# Mutating a minibinder against an ester cyclase

The target is an ester cyclase from Alphaproteobacteria, or possibly one domain of it.

Target sequence: MVAQTGAAGPSVKAADSEKAEANLARFERLDFEAWNKRDWDLFRQLHGESVIVGGFGQHTENVEDHVAWAQAFLTQNPDNQIEAHPIRIGAGDWTAVTGVFNDGSTMATIARWENGQVVEEYLFQLVTGR

Starting binder sequence: QEEKIVVYVDEDVSPEDVQVAALLLIAFLSQLLEESDLDEESAEPFSEMLEILKPLGEGAGDENELKRLIEEFKEEAFEEEEQ

In silico complex, binder last:
């Protein structure tokens, strides 16, 4: 008899969560490695070629334009660093992560992933700032 | 079959920063759900994220501060209230 006790605990759903955990880890690398170290090769690698990004003063529909936006932002804000991710949530193909900049302001990124790359991304900033 | 939600809360940040982050996500996930024409299965990850975030938004235990932060997010989202 096959023991189909199934997910009395989280074991069956753990297999479903591996993608979300991997995408959360990729987003950690996107912010703490690619963004913070200005590693544009890694930054590009973590986005799909036709990634759609909205918010934070940009609307871009491909990775080259998104890279150009990020480079322009960091030219105007050369000391910008992401220091923490207070909350990270992964569900299905989506991640929702908050970030704290070195100036204390807070933002959030909601992203959809395909094949380990961001393909749809929404950037939000807390207007009240900290 | 429901997908498992993965949640991490940074233990090294203050409870107030966690609360603000949770309220920010609550506001924007709610807005995403309201503005999108998603079917039930496509909307489910966002609904599940919201259910997890609600207690974290209340997590500092200061009900007056939580209410203040929620009102600030509601004003940013242009929510109309008939109360």
């Amino acid at each position: 008899m096959v023991a189909q006790t199934g997910a009395a605990g989280p074991s069956v759903k753990a297999a479903d969560s591996e993608k979300a955990e991997a995408n959360l880890a990729r987003f950690e690398r996107l912010d703490f490695e690619a963004w913070n170290k200005r590693d544009w090769d890694l930054f590009r690698q973590l986005h799909g070629e036709s990634v759609i990004v909205g918010g934070f003063g940009q609307h871009t529909e491909n990775v080259e334009d998104h890279v150009a936006w990020a480079q322009a932002f960091l030219t105007q804000n050369p000391d910008n660093q992401i220091e923490a991710h207070p909350i990270r949530i992964g569900a299905g193909d989506w991640t929702a992560v908050t970030g704290v900049f070195n100036d204390g302001s807070t933002m959030a990124t909601i992203a959809r992933w395909e094949n380990g790359q961001v393909v749809e991304e929404y950037l939000f900033q807390l207007v009240t700032g900290r | 079959q429901e997908e498992k939600i993965v949640v991490y809360v940074d233990e090294d940040v203050s409870p107030e920063d966690v609360q603000v982050a949770a309220l920010l996500l609550i506001a924007f996930l709610s807005q995403l759900l309201e503005e999108s024409d998603l079917d039930e299965e496509s909307a489910e990850p966002f609904s599940e994220m919201l259910e997890i975030l609600k207690p974290l938004g209340e997590g500092a235990g200061d009900e007056n501060e939580l209410k203040r932060l929620i009102e600030e997010f509601k004003e940013e989202a242009f929510e109309e209230e008939e109360q």

None of these binders was made or assayed, so every structure and binding effect here is a prediction.

## Gln1 to Ile, Met49 to Gln

Each variant is compared with the template, the best design so far. Here that is the starting binder, whose placement is too uncertain to assign contacts. What happens when its Gln1 becomes Ile and Met49, in its second helix, becomes the more polar Gln?

Predicted affinity falls. The variant has no reliable placement either, so contacts offer no explanation.

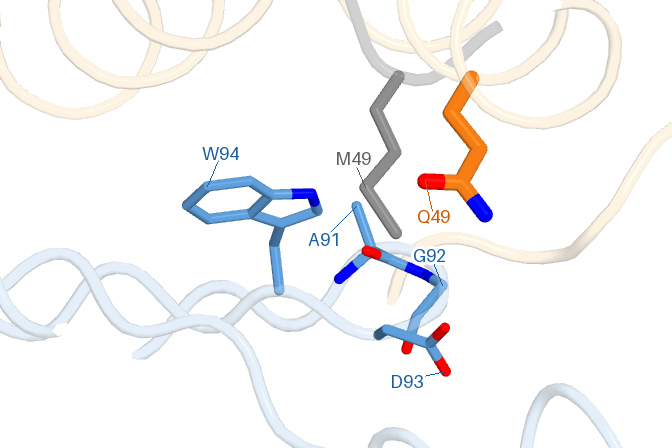
Met49 to Gln near target Ala91, Gly92, Asp93 and Trp94, with the old binder overlaid on the new pose, the old side chain gray, the new one orange and target residues blue. Each close-up shows one of several predicted models, with close polar atoms joined by dashes; the description keeps to bonds found in a majority of the models.

## Val6 to Ala, Met49 to Val

Binder Val6, in the first strand, and Met49 have no known partners. What if both shrink, to Ala and Val respectively?

Predicted affinity drops, and the docking remains uncertain. Lost hydrophobic surface could be responsible, at either position.

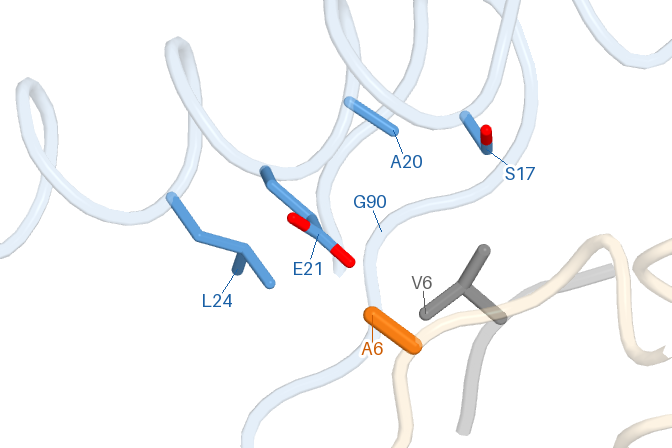
Val6 to Ala, with target Ser17, Ala20, Glu21, Leu24 and Gly90.

## Leu53 to Phe

Binder Leu53 lies in the second helix, its partners likewise unknown. How does an aromatic Phe fare here?

It lowers predicted affinity. The rigid ring may fit less easily than Leu, but there is no dependable pose to check.

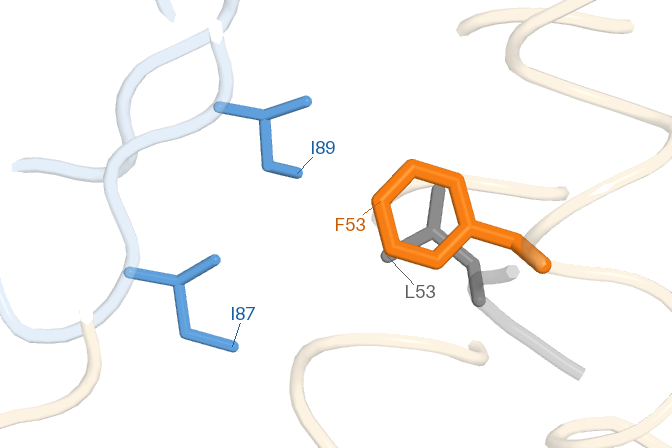
Leu53 to Phe, with target Ile87 and Ile89.

## Glu2 to Asp, Ala21 to Pro

Neither binder Glu2, in the opening loop, nor Ala21, in the first helix, has assignable contacts. What do Asp at 2 and Pro at 21 do?

Predicted affinity hardly moves, and the template stays. Proline usually strains a helix, but with neither binder reliably docked, this says little about its tolerance here.

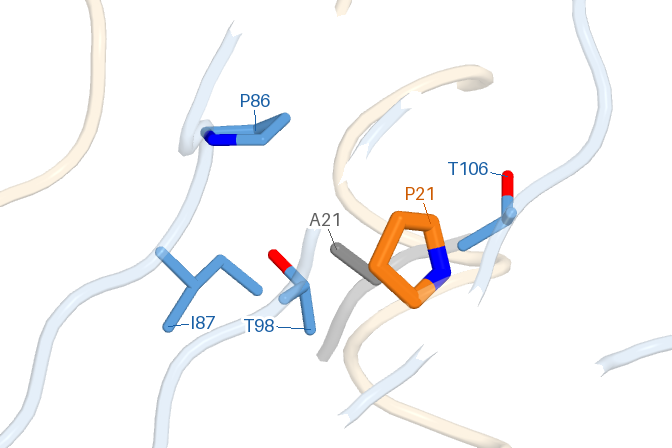
Ala21 to Pro, with target Pro86, Ile87, Thr98 and Thr106.

## Val6 to Ile, Tyr8 to Lys

Binder Val6 and Tyr8 share the first strand, still without known partners. Does it matter if they become Ile and Lys?

Predicted affinity is about level, so neither is kept. Yet contacts emerge: Ile6 meets target Ala20 and Leu24, Lys8 lies against target Arg88, and their backbones hydrogen-bond to those of target Gly90 and Arg88, respectively. This suggests strand pairing along the edge of a target sheet.

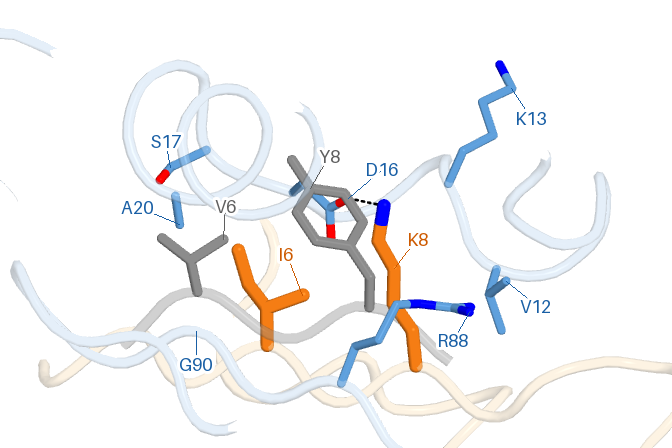
Val6 to Ile and Tyr8 to Lys, old binder overlaid on the new pose, with target residues including Ser17, Ala20, Arg88 and Gly90.

## Glu79 to Pro

Binder Glu79 sits in a loop near the C-terminus, with no assignable contacts. What does a Pro do here?

Predicted affinity rises sharply, and this variant becomes the template, now with a defined interface. Pro79 itself makes no lasting contact with the target, so contacts do not explain the gain. Its restricted backbone may act indirectly on the binder's conformation.

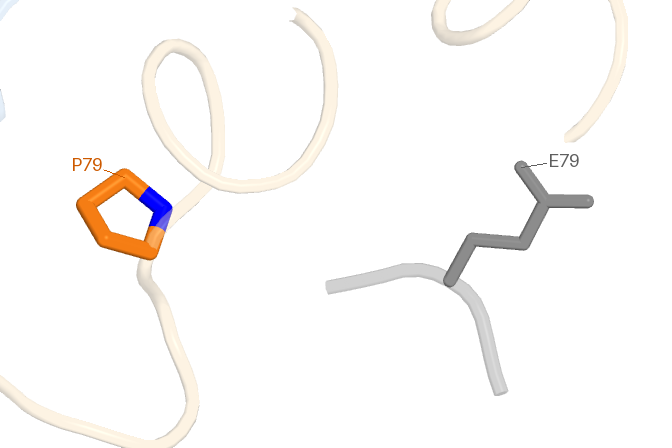
Glu79 to Pro, old binder overlaid on the new pose, with no target residue close enough to draw.

## Ala21 to Ser, Phe28 to Gln

In the binder's first helix, Ala21 rests on target Ile87 and Thr98, and Phe28 on target Ile110, Tyr122, Leu123 and Phe124. What follows when they become the polar Ser and Gln?

Predicted affinity rises, and both are carried forward. Ser21 keeps those neighbors and hydrogen-bonds to Thr98. Gln28 meets target Ala108, Ile110 and Phe124 and hydrogen-bonds to the Tyr122 backbone. As the binder repositions, its Leu24 gains target Leu126 and its Met49 leaves target Ala96. The new bonds may pay for burying polar groups, though neither mutation can be credited alone.

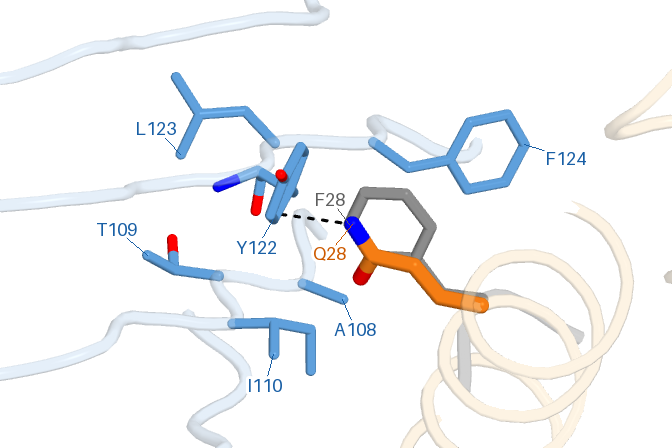
Phe28 to Gln, with target residues including Ala108, Ile110, Tyr122 and Phe124.

## Val9 to Tyr

Val9, in the binder's first strand, only grazes target Pro86. How does the much larger Tyr compare?

Predicted affinity falls. Tyr9 merely brushes target Thr5 and Pro86, and the binder sits differently. The ring probably disturbs the fit without finding useful packing.

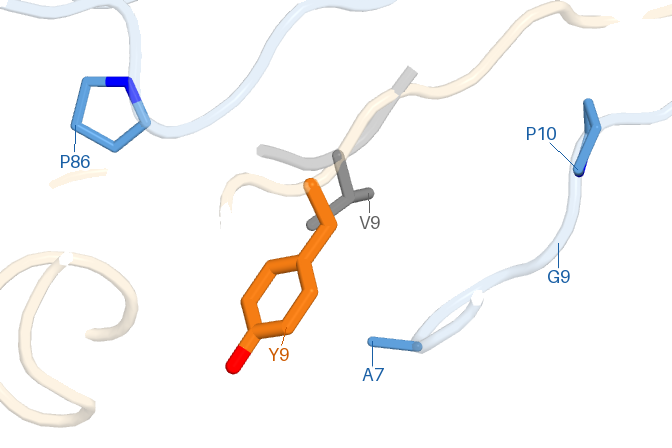
Val9 to Tyr, with target Ala7, Gly9, Pro10 and Pro86.

## Ile5 to Val, Leu24 to Phe

Binder Ile5, just before the first strand, touches target Ala91. Binder Leu24, in the first helix, covers target Thr106, Met107, Ala108, Phe124 and Leu126. What comes of Val at 5 and Phe at 24?

Up goes predicted affinity, and both join the template. Val5 moves to target Ile89, while Phe24 keeps Leu's partners and adds target Gln125. In the adjusted pose, binder Leu29, Met49 and Ile52 gain target Ala96, Gly90 and Ile89, respectively. Binder Val6 loses target Ala20, and Gln28 loses Ile110 and its hydrogen bond. A broad ring plausibly suits this largely nonpolar patch, though Val5 may contribute too.

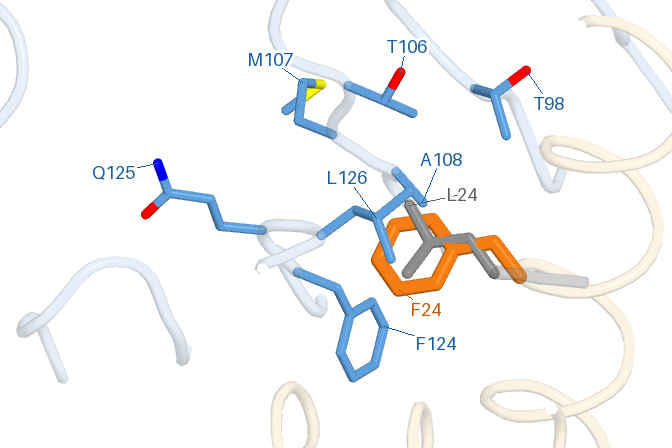
Leu24 to Phe, with target residues including Thr106, Met107, Ala108, Phe124, Gln125 and Leu126.

## Phe24 to Asp, Leu53 to Met

Binder Phe24 covers that patch, and Leu53 rests against target Ile87 and Ile89. Where do Asp at 24 and Met at 53 take the design?

Predicted affinity falls steeply. Asp24 retains only Leu126, turning toward target Val127 and Thr128 and hydrogen-bonding to the latter's backbone. Met53 loses Ile87. The binder slides, its Leu25 reaching target Ala108 and Phe124 while its Val5 and Val6 lose packing. Burying a carboxylate is costly, which makes Asp24 the likelier cause.

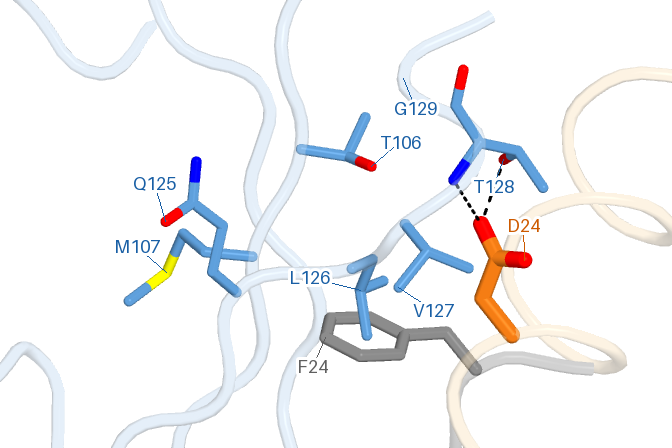
Phe24 to Asp, with target residues including Thr106, Met107, Leu126, Val127 and Thr128.

## Ser21 to Leu, Glu81 to Asp

Binder Ser21 touches target Ile87 and hydrogen-bonds to Thr98, while Glu81, in the binder's tail, has no stable partner. What if they become Leu and Asp?

Predicted affinity holds about steady, and the template stands. Leu21 gives up the hydrogen bond but adds target Pro86 and Thr106, while binder Val18 and Leu53 lose Ile87. Asp81 stays unengaged. Gains and losses may cancel, so the bond appears dispensable.

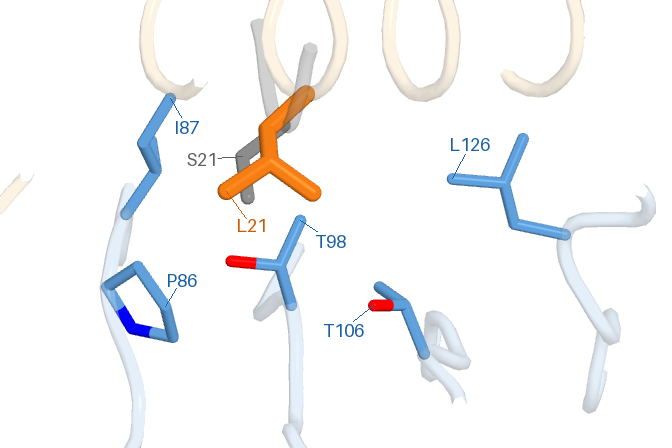
Ser21 to Leu, with target Pro86, Ile87, Thr98, Thr106 and Leu126.

## Asp17 to Thr, Val20 to Glu

Early in the binder's first helix, Asp17 has no regular partner and Val20 just brushes target Leu126. How do Thr at 17 and Glu at 20 perform?

They raise predicted affinity and enter the template. Thr17 settles against target Pro86, and Glu20 against Leu126. Thr offers a methyl group, and Glu's longer chain could reach Leu126 while leaving its charge in water. Either or both may account for the gain.

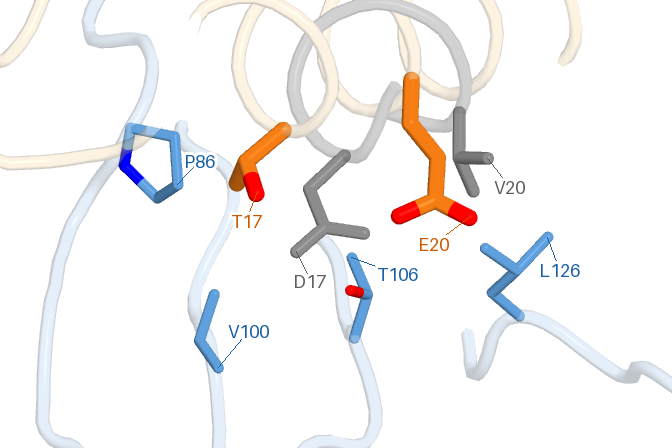
Asp17 to Thr and Val20 to Glu, with target Pro86, Val100, Thr106 and Leu126.

## Gln1 to Leu, Leu25 to Val

Binder Gln1 has no lasting contact, whereas Leu25, in the first helix, sits against target Ile87, Ala96 and Thr98. What is the effect of Leu at 1 and Val at 25?

The fall in predicted affinity is large. Leu1 finds no partner, and Val25 only skims Ala96 and Thr98. The binder moves, its Val18 and Leu53 losing Ile87 and its Leu29 losing Ala96. Val, shorter and less suited to helices, probably underfills this spot, although it is not tried alone.

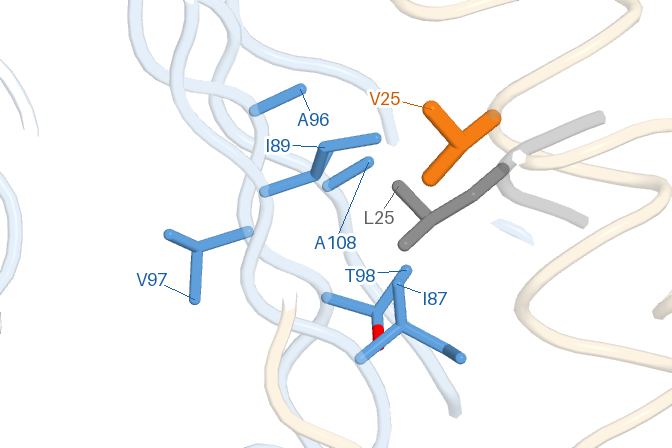
Leu25 to Val, with target residues including Ile87, Ala96, Thr98 and Ala108.

## Val9 to Ile, Glu81 to Phe

Binder Val9 grazes target Pro86, and Glu81 is unengaged. What changes when they become Ile and Phe?

Predicted affinity is essentially unchanged, and neither is adopted. Ile9 still only grazes Pro86, and Phe81 finds no stable partner. Unlike Tyr, Ile resembles Val and seems to be accommodated at 9.

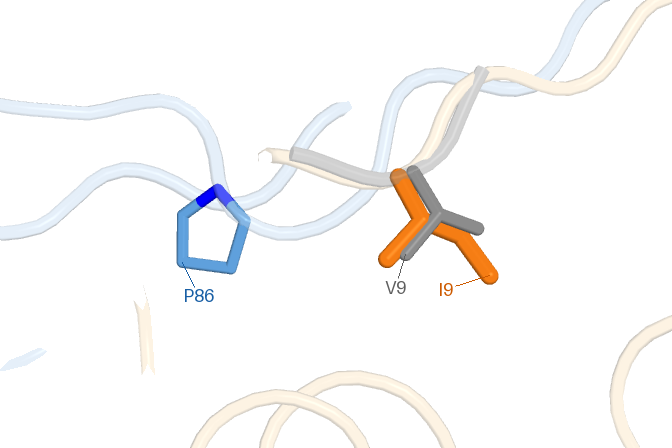
Val9 to Ile, with target Pro86.

## Gln1 to Met, Phe46 to Tyr

Binder Gln1 is free of the target, while Phe46, in the second helix, leans on target Trp94. What happens with Met at 1 and Tyr at 46?

Predicted affinity declines. Met1 stays free, Tyr46 keeps Trp94, and binder Ala77 gains target Val12. These contacts leave the decline unexplained, though Tyr's hydroxyl may be awkward to bury.

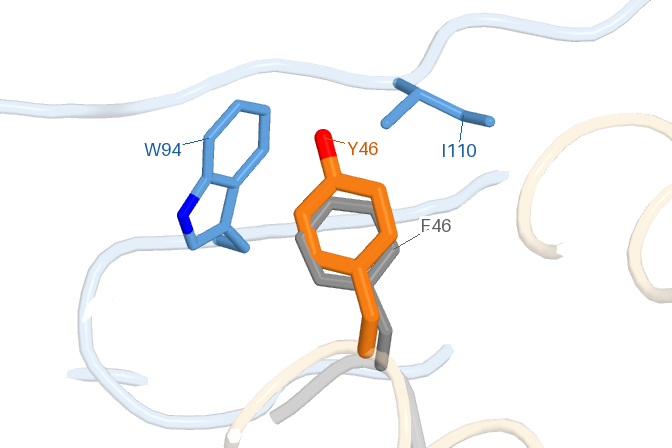
Phe46 to Tyr, with target Trp94 and Ile110.

## Ser21 to Arg, Phe24 to Arg

Binder Ser21 meets target Ile87 and Thr98, and Phe24 spans the patch around target Ala108 and Phe124. What if both become Arg?

Predicted affinity plunges, and the binder can no longer be placed reliably. Long, charged side chains probably cannot settle on this largely nonpolar surface, though their separate effects are unknown.

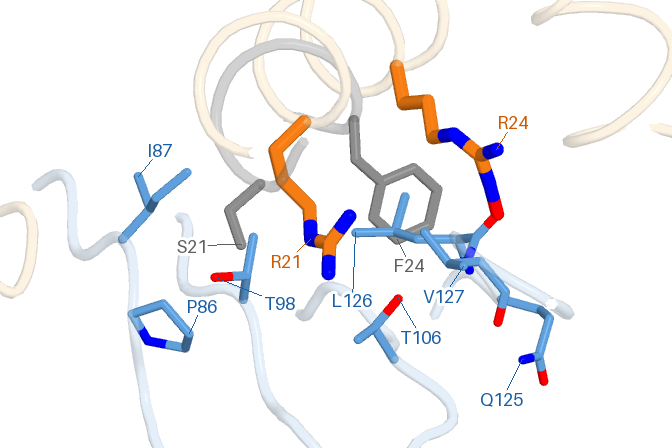
Ser21 to Arg and Phe24 to Arg, with target residues including Ile87, Thr98, Thr106 and Leu126.

## Glu81 to Phe

Glu81, in the binder's tail, has no persistent target contact. What does Phe do here by itself?

Predicted affinity stays about the same, and the template is retained. Phe81 also goes without a steady partner, suggesting that this position lies outside the interface.

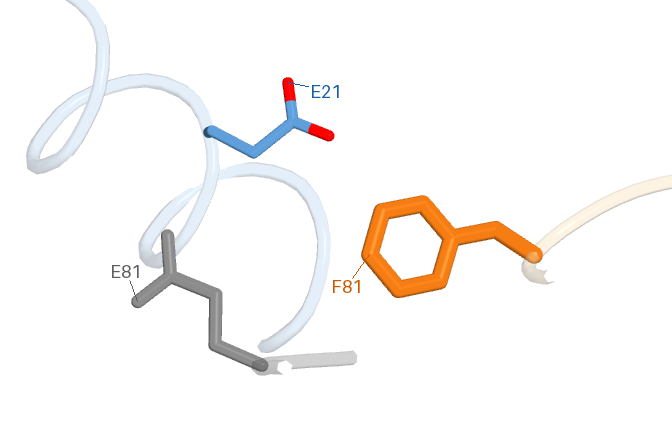
Glu81 to Phe, old binder overlaid on the new pose, with target Glu21.

## What the target wants from a binder

The best design carries Ile5 to Val, Asp17 to Thr, Val20 to Glu, Ala21 to Ser, Leu24 to Phe, Phe28 to Gln and Glu79 to Pro. Its predicted affinity is far above the starting binder's, and its interface is modelled with confidence.

Final binder sequence: QEEKVVVYVDEDVSPETVQESALFLIAQLSQLLEESDLDEESAEPFSEMLEILKPLGEGAGDENELKRLIEEFKEEAFPEEEQ

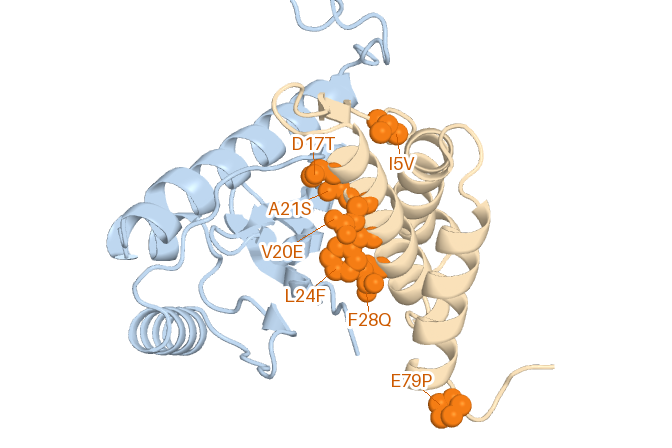
The final complex, target pale blue and binder pale orange, with side chains that differ from the start as orange spheres.

The predictions favor a binder strand that pairs with the target's sheet. Binder Val6, Tyr8 and Asp10 make backbone hydrogen bonds to target Gly90, Arg88 and Pro86, and Tyr8 also hydrogen-bonds to target Glu21. Binder position 9 suits Val or Ile better than Tyr.

They also favor hydrophobic helix faces. Binder Phe24 covers the patch around target Ala108 and Phe124, Leu25 reaches target Ile87, Ala96 and Thr98, and Leu29 and Leu32 meet target Ile110. From the binder's second helix, Phe46 contacts target Trp94, while Met49, Ile52 and Leu53 gather around target Ile89.

Polar residues fit alongside this core: binder Thr17 by target Pro86, Glu20 by Leu126 and Gln28 by Phe124. Binder position 21 accepts Ser or Leu, and Pro79 is favored despite having no steady target contact.

The predictions argue most strongly against charge at binder position 24 and a shorter side chain at 25, although both lessons come from paired mutations.